The starting design is an 89-residue minibinder that lies against a Roadblock/LAMTOR2 domain-containing protein from Pseudomonadota. Every structure and effect described here is predicted, and none comes from measurement.

Target sequence: MGSRLDEVLDDIRGRHDFTAVLVVSDDGLVLGHSGDLAQAGQGAAAFIPDLIAMSERVGKYADFGEMAMASLVFERPTRMVVARKVEATTTKQQIFLVVDTAKTFPGLGGEVKRLGQEIIQVVTMATGGAKNDE

Starting binder: LTEEEMIEVLKRQAEKSVDAAKELFRKAVEFFGIEGLPSESIEVHAFKNPEGELMFDVYIINSAGNFRLEVVFPLDEERVYEKYEEQQR

The predicted pose of the binder on its target:
Amino acid sequence: MGSRLDEVLDDIRGRHDFTAVLVVSDDGLVLGHSGDLAQAGQGAAAFIPDLIAMSERVGKYADFGEMAMASLVFERPTRMVVARKVEATTTKQQIFLVVDTAKTFPGLGGEVKRLGQEIIQVVTMATGGAKNDE
Amino acid sequence: LTEEEMIEVLKRQAEKSVDAAKELFRKAVEFFGIEGLPSESIEVHAFKNPEGELMFDVYIINSAGNFRLEVVFPLDEERVYEKYEEQQR
Repeated sequence: MGSRLDEVLDDIRGRHDFTAVLVVSDDGLVLGHSGDLAQAGQGAAAFIPDLIAMSERVGKYADFGEMAMASLVFERPTRMVVARKVEATTTKQQIFLVVDTAKTFPGLGGEVKRLGQEIIQVVTMATGGAKNDE
Repeated sequence: LTEEEMIEVLKRQAEKSVDAAKELFRKAVEFFGIEGLPSESIEVHAFKNPEGELMFDVYIINSAGNFRLEVVFPLDEERVYEKYEEQQR
């Protein structure tokens, strides 16, 4: 069934020509996705918990606070995986917009931040909002 | 704090996370199947980005190419000032 979240992610993926776009929780639960997650290297989804946990450790040791975004940038071949925290106000889970792309540009991090802001309402609805006490 | 003082404080704080950044890089290399890393040169940077957030960048240079880990945090200038004072002791 195509969820509203998946439809929004499909639009984002198509507009930016991303390889994959996901919304995941900090424990790795995939709430929505667009694109291929299963290829060699298993896509970004399976690594996201490690990326988040280790990035939080970076923040802890440096006393920089909670991470807002983490990215891995590769060369040969060019690939960038970005995870940006979505400020969904009605859930206890930490939710991330994840972008996997073969096309990088200097403003990509800022664009992913804006996309994370764009999807707040649909992410909040997908996580059940105030009904999530169970 | 001046911009120069802020940059120095952030750089010194970022250096405390070098080992964690190396570990994350190692996990990423293993997960993504990147081969042939006979040597690494690691540069760590921290600074305020144009959007006012705190950027932590790690550049790792080896035979397989250049890799970058970047982590972004909200910038809390009072926290930075507190670290500045601690560094002066």

The binder's first helix covers a largely nonpolar face of the target, from F47, L72 and F74 at one end to V58, A62 and F64 at the other. Its third strand pairs with a target strand, with binder R68, E70 and V72 making backbone hydrogen bonds to target V73, S71, M69 and A68. Its second helix reaches target D63. This design is the first baseline, and each mutant is built on and compared with the best design so far.

The first mutant is L10Y/K83S. Binder L10, in the first helix, rests against target F64, and binder K83, in the second, forms a salt bridge with target D63. The pair does essentially nothing to predicted binding, and the baseline stays. Y10 still meets target F64, while S83 only grazes D63. The salt bridge may be dispensable, although opposing effects of the two substitutions could cancel.

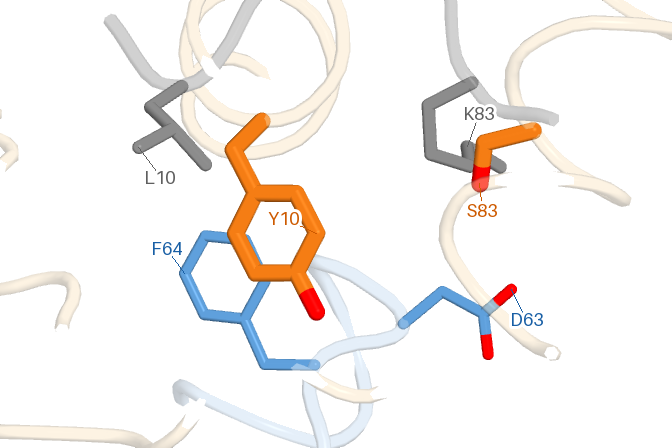
L10Y and K83S beside target D63 and F64, with old side chains in gray, new ones in orange and target residues in blue. Only one of the repeated predictions is pictured each time, with dashes for its possible hydrogen bonds; some don't hold up in repeat predictions, and the text doesn't count them.

Q13N shortens a first-helix residue that touches target A62 and F64 and hydrogen-bonds to the A62 backbone. The modelled interface binds worse, and the substitution is dropped. N13 still touches both target residues, but the hydrogen bond is gone. Asparagine offers the same amide on a chain one carbon shorter, so the likely problem is reach.

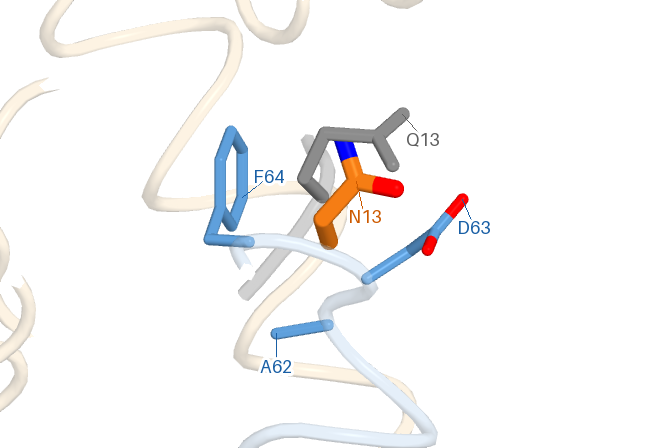
Q13N near target A62, D63 and F64.

In F32Y/E51P, binder F32 starts out at the end of the first helix against target F47, L72, F74 and R79, while loop residue E51 brushes target G110, K113 and R114. There is reason to expect weaker binding, so the baseline holds. Y32 loses contact with target F47, and P51 has no lasting partner. A hydroxyl may fit poorly in this nonpolar patch, or proline may strain the loop; the pair does not separate these explanations.

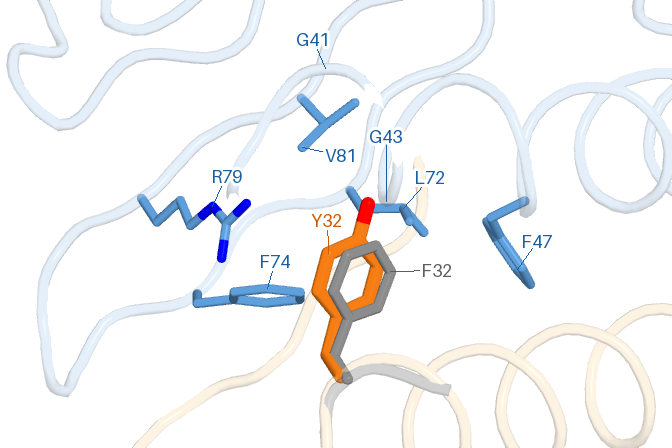
F32Y among target G41, G43, F47, L72, F74, R79 and V81.

S17A removes a hydroxyl from the middle of the first helix, where S17 touches target V58 and hydrogen-bonds to the backbone of target V58 and A62. It is predicted to be favorable for binding and becomes the baseline. A17 keeps the contact with target V58. Elsewhere, binder V58 gains target F64 and binder V71 gains target M67, though the salt bridge from binder E53 to target R84 lapses. Alanine suits both a helix and nonpolar surroundings, which plausibly outweighs the lost hydrogen bonds.

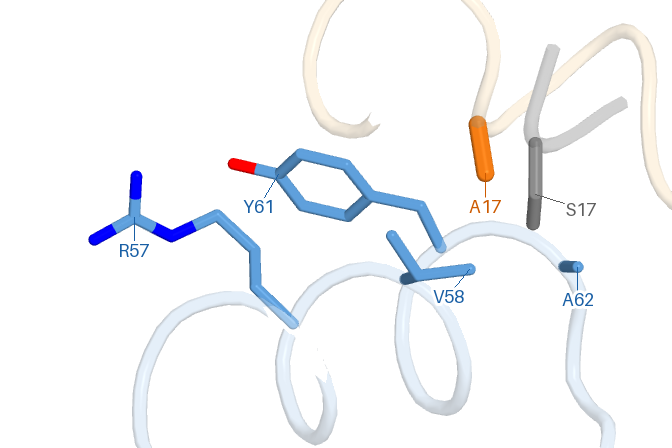
S17A facing target R57, V58, Y61 and A62.

P74E replaces a third-strand proline that only skims target E66. Its computed effect is to reduce binding, and it is not kept. E74 makes a backbone hydrogen bond with target E66 and touches A68, but it also comes close to target E87. Repulsion between the carboxylates may contribute, as may the loss of the newly gained contacts at binder V58 and V71.

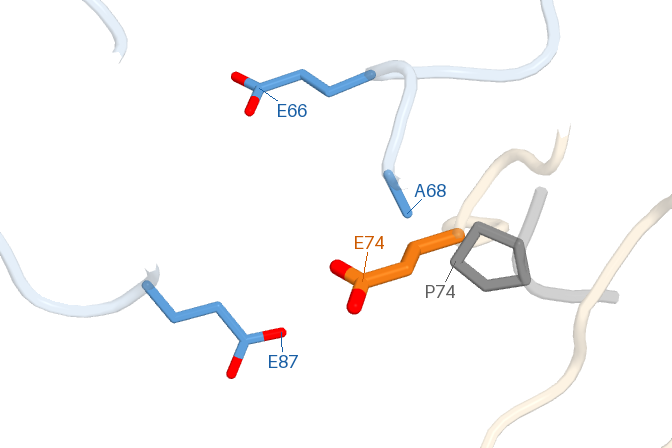
P74E with target E66, A68 and E87.

N66Y/F67L alters the entry to the third strand. Binder N66 touches target E75 and pairs with its backbone, and binder F67 lies against target L72 and F74. This interface is predicted to bind worse, leaving the baseline unchanged. Y66 retains the backbone bond and shifts its contact to target R76, while L67 keeps the old partners. Leucine may fill the patch less fully than an aromatic ring, but either substitution could be responsible.

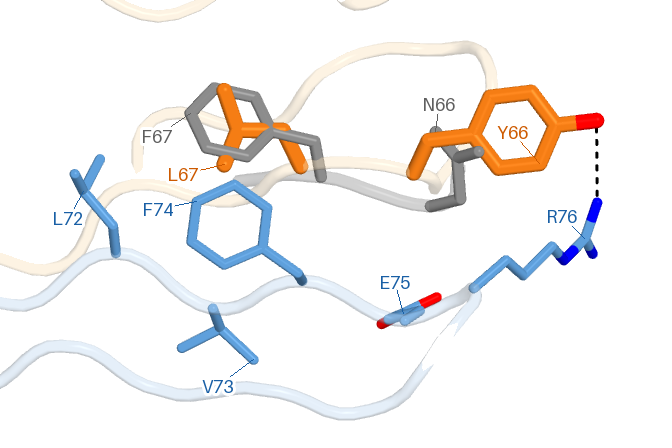
N66Y and F67L along target L72, V73, F74, E75 and R76.

V29A/K83L combines a first-helix position that has no steady target contact with the lysine that bridges to target D63. There is reason to expect stronger binding, and both substitutions join S17A in the baseline. A29 remains off the interface and L83 only grazes target D63, while binder Q13 regains target A62 and binder L24 reaches target S55. The lysine's salt bridge again looks unnecessary. Alanine and leucine both favor helices and might help them settle, but neither can be credited alone.

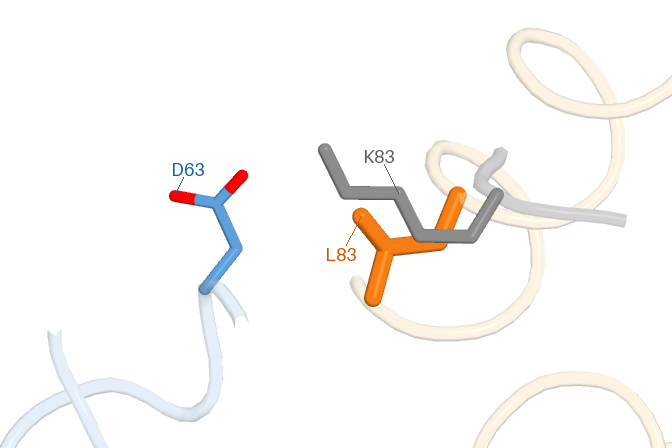
K83L next to target D63.

K22E/P74E reverses a charge on the first helix, at a position without a steady target partner, and replaces the proline near target E66. The combination is unfavorable for predicted binding and is set aside. E22 stays off the target, and E74 only brushes target F64 and E66. A baseline salt bridge between binder E51 and target K113 disappears, so the mutant may give up a charge pair without supplying another.

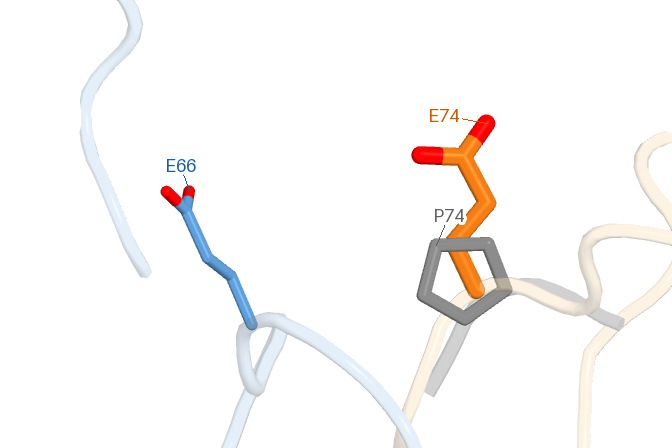
P74E beside target E66.

I7V/Y59R changes residues in the first helix and second strand, neither in steady contact with the target. Modelled binding is essentially unchanged, as is the baseline. V7 and R59 also stay clear of the target, and no other contacts shift. These positions probably tolerate the changes because they lie outside the interface.

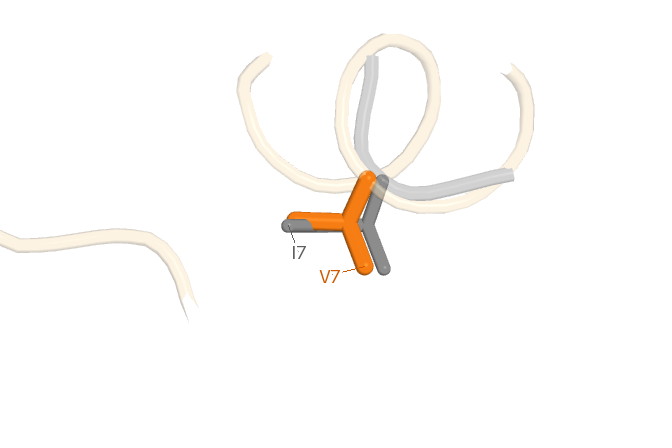
I7V, with no target residue near enough to draw.

P74E/Y81R replaces the proline skimming target E66 along with a second-helix tyrosine that has no steady partner. The interface binds worse in the prediction, and neither substitution is retained. R81 makes no lasting contact, while E74 touches target A68 and sits near target E87. Binder V58 and V71 again lose target F64 and M67, which suggests the same difficulty as with P74E alone.

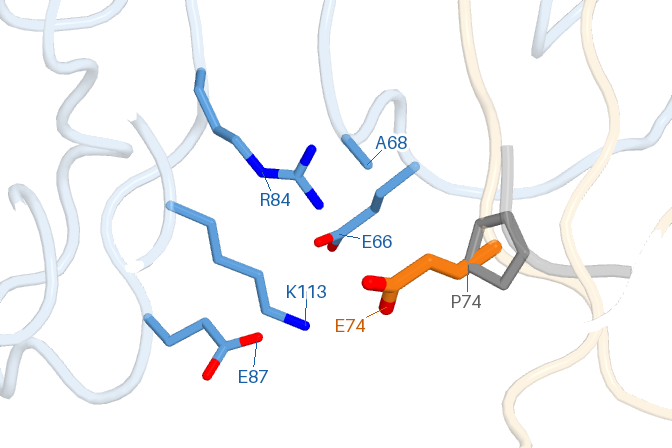
P74E amid target E66, A68, R84, E87 and K113.

F56V shrinks a second-strand residue that leans on target F64. There is reason to expect binding that is neither stronger nor weaker, so the baseline keeps F56. V56 still reaches target F64, and binder F73 picks up target V58. A large ring seems unnecessary here, perhaps because other binder side chains also surround F64.

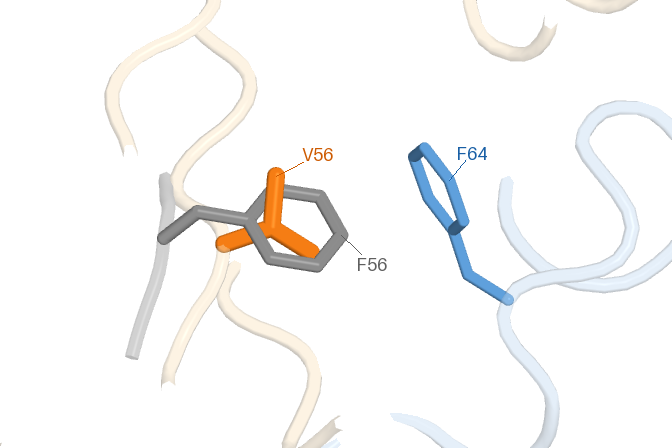
F56V against target F64.

K48R/P74E joins a conservative swap in the first strand, off the interface, to replacement of the proline by target E66. It is computed to be unfavorable for binding, and the baseline stands. R48 finds no steady partner, and E74 lies near target E87 with no salt bridge to compensate. Like-charge repulsion and the recurring contact losses at binder V58 and V71 are plausible causes.

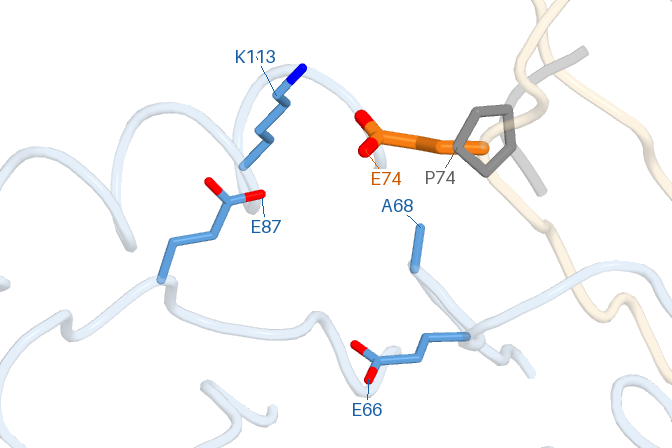
P74E near target E66, A68, E87 and K113.

P74E next appears by itself on the current baseline, where the proline still has only a glancing contact with target E66. It reduces predicted binding and is not adopted. Here E74 touches target A68 and forms salt bridges with target R84 and K113, yet it remains near target E87, and binder E51 loses its own bridge to K113. The new charge pairs may partly replace an existing one while bringing repulsion with them.

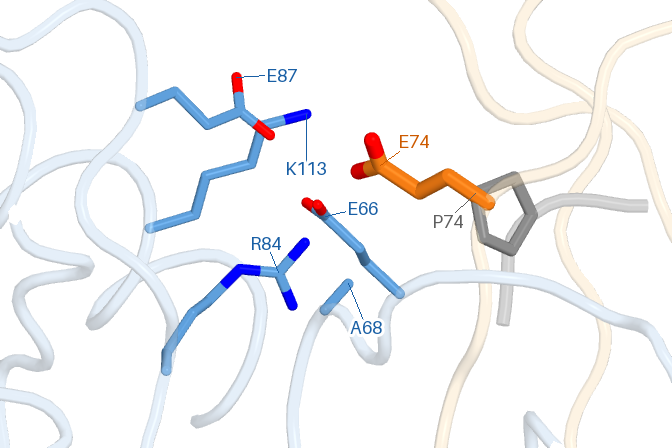
P74E surrounded by target E66, A68, R84, E87 and K113.

L69Q/V71F changes two side chains on the same face of the third strand. Binder L69 lightly contacts target L51, S71 and L72, and binder V71 sits against target S55 and M67. The modelled interface binds far worse, and the mutant is discarded. Q69 touches target L72 and F71 meets target S55, V58 and A70, while binder L24 and F32 lose target S55 and L72, respectively. A polar amide in nonpolar surroundings and a ring in a valine-sized space could each disturb the core of the interface.

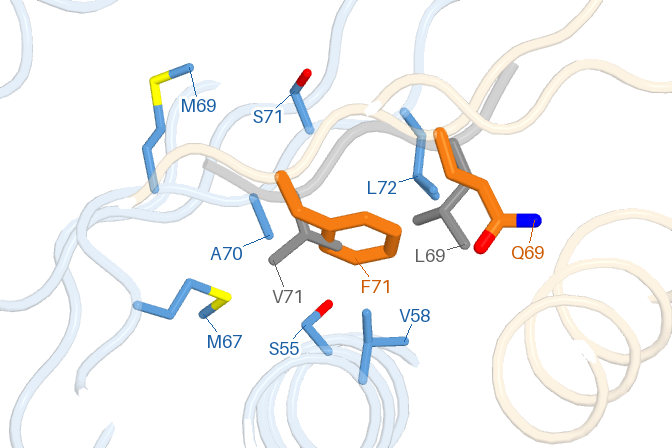
L69Q and V71F with target S55, V58, M67, M69, A70, S71 and L72.

N62T/P74E changes a second-strand asparagine with no steady target contact together with the proline that skims target E66. There is reason to expect stronger binding, and both substitutions enter the baseline. E74 touches target A68 and bridges to target R84 and K113, now without the close approach to E87, although binder E51 still loses its bridge. Because P74E alone fares worse on the same background, N62T makes the difference in this pairing. T62 has no steady target contact, so the contacts do not show how. Threonine favors strands and might steady the sheet in a way that positions E74 better.

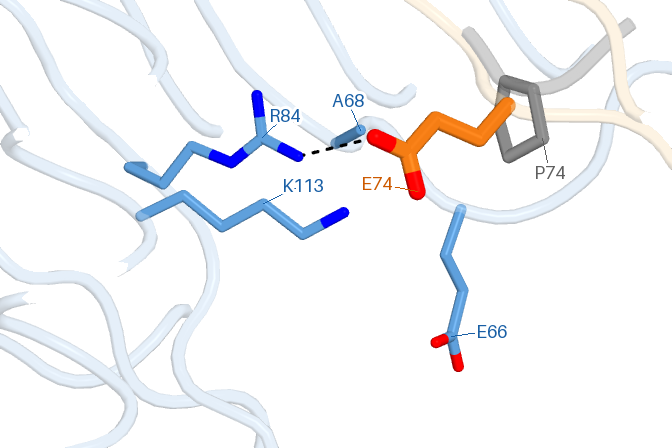
P74E with target E66, A68, R84 and K113.

F67K/E74Q alters both ends of the third strand, where binder F67 covers target L72 and F74, and binder E74 touches target A68 and pairs with R84 and K113. The change is unfavorable for predicted binding and is not carried forward. K67 keeps target F74 but loses L72, and neutral Q74 only grazes target A68 and K113. Lost nonpolar contact and lost salt bridges may both matter, in unknown proportion.

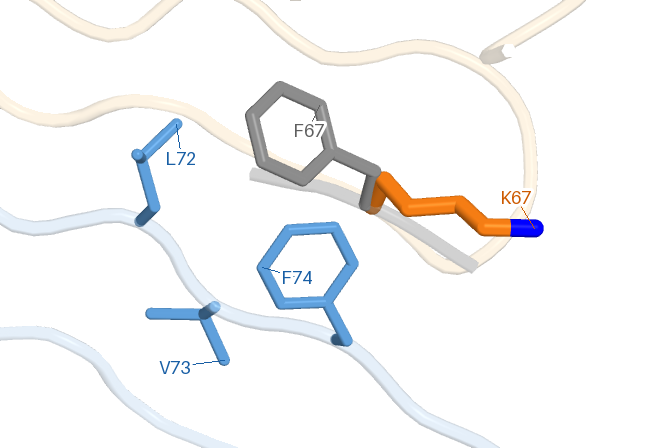
F67K beside target L72, V73 and F74.

K22E/L75V pairs the first-helix charge reversal, away from the interface, with shortening of a third-strand leucine that touches target F64. The expected effect is to reduce binding, so the baseline remains. E22 has no steady contact and V75 still reaches target F64, but binder L83 no longer does. Looser packing around F64 is one possible reason. However, both mutants containing K22E fare worse, and that substitution is never tested alone.

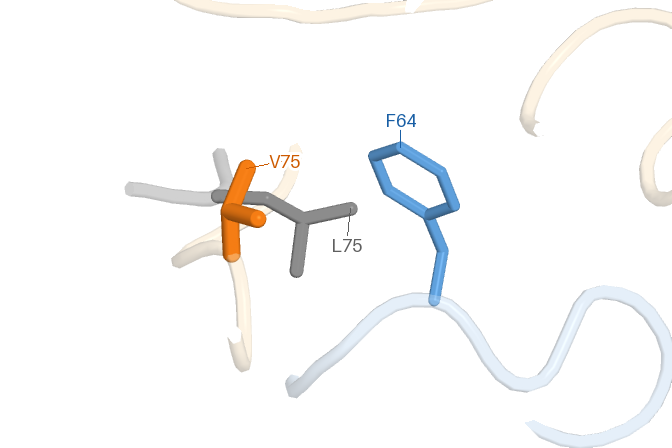
L75V next to target F64.

The best design overall is S17A/V29A/N62T/P74E/K83L. It is predicted to bind far better than the starting design, and its interface is modelled with confidence.

Final binder: LTEEEMIEVLKRQAEKAVDAAKELFRKAAEFFGIEGLPSESIEVHAFKNPEGELMFDVYIITSAGNFRLEVVFELDEERVYELYEEQQR

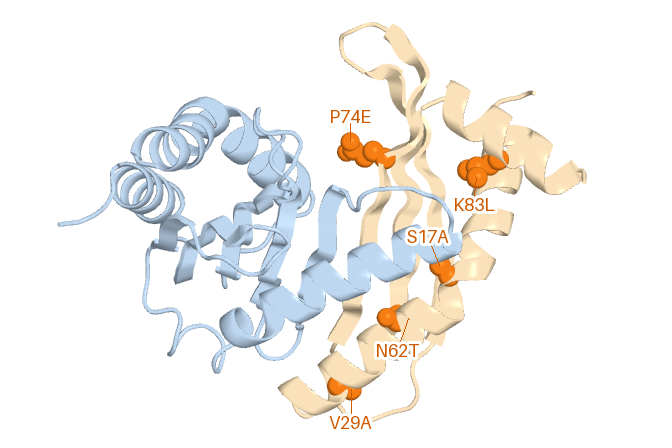
The whole final complex, with the target in pale blue, the binder in pale orange and side chains that differ from the start as orange spheres.

The predictions favor a binder that pairs with the target's exposed strand and covers the adjacent nonpolar face. Binder N66, R68, E70 and V72 supply the backbone hydrogen bonds. Binder L24, F31, F32 and F67 provide large hydrophobic side chains for the patch around target F47, L72 and F74, while binder L10, A14, V58, F73, L75 and L83 enclose target F64. Binder position 17 does better with alanine than serine, position 13 appears to need glutamine's reach, and position 56 accepts either phenylalanine or valine.

At the edge, the predictions favor glutamate at binder position 74 only alongside T62, where it meets target R84 and K113 and stays clear of target E87. A lysine bridge from binder position 83 to target D63 is not required. The clearest thing to avoid is adding polarity and bulk together at binder L69 and V71. Mutants that replace binder F32 or F67, or shorten L75, also have weaker predicted binding, although each carries a second substitution that may share the blame.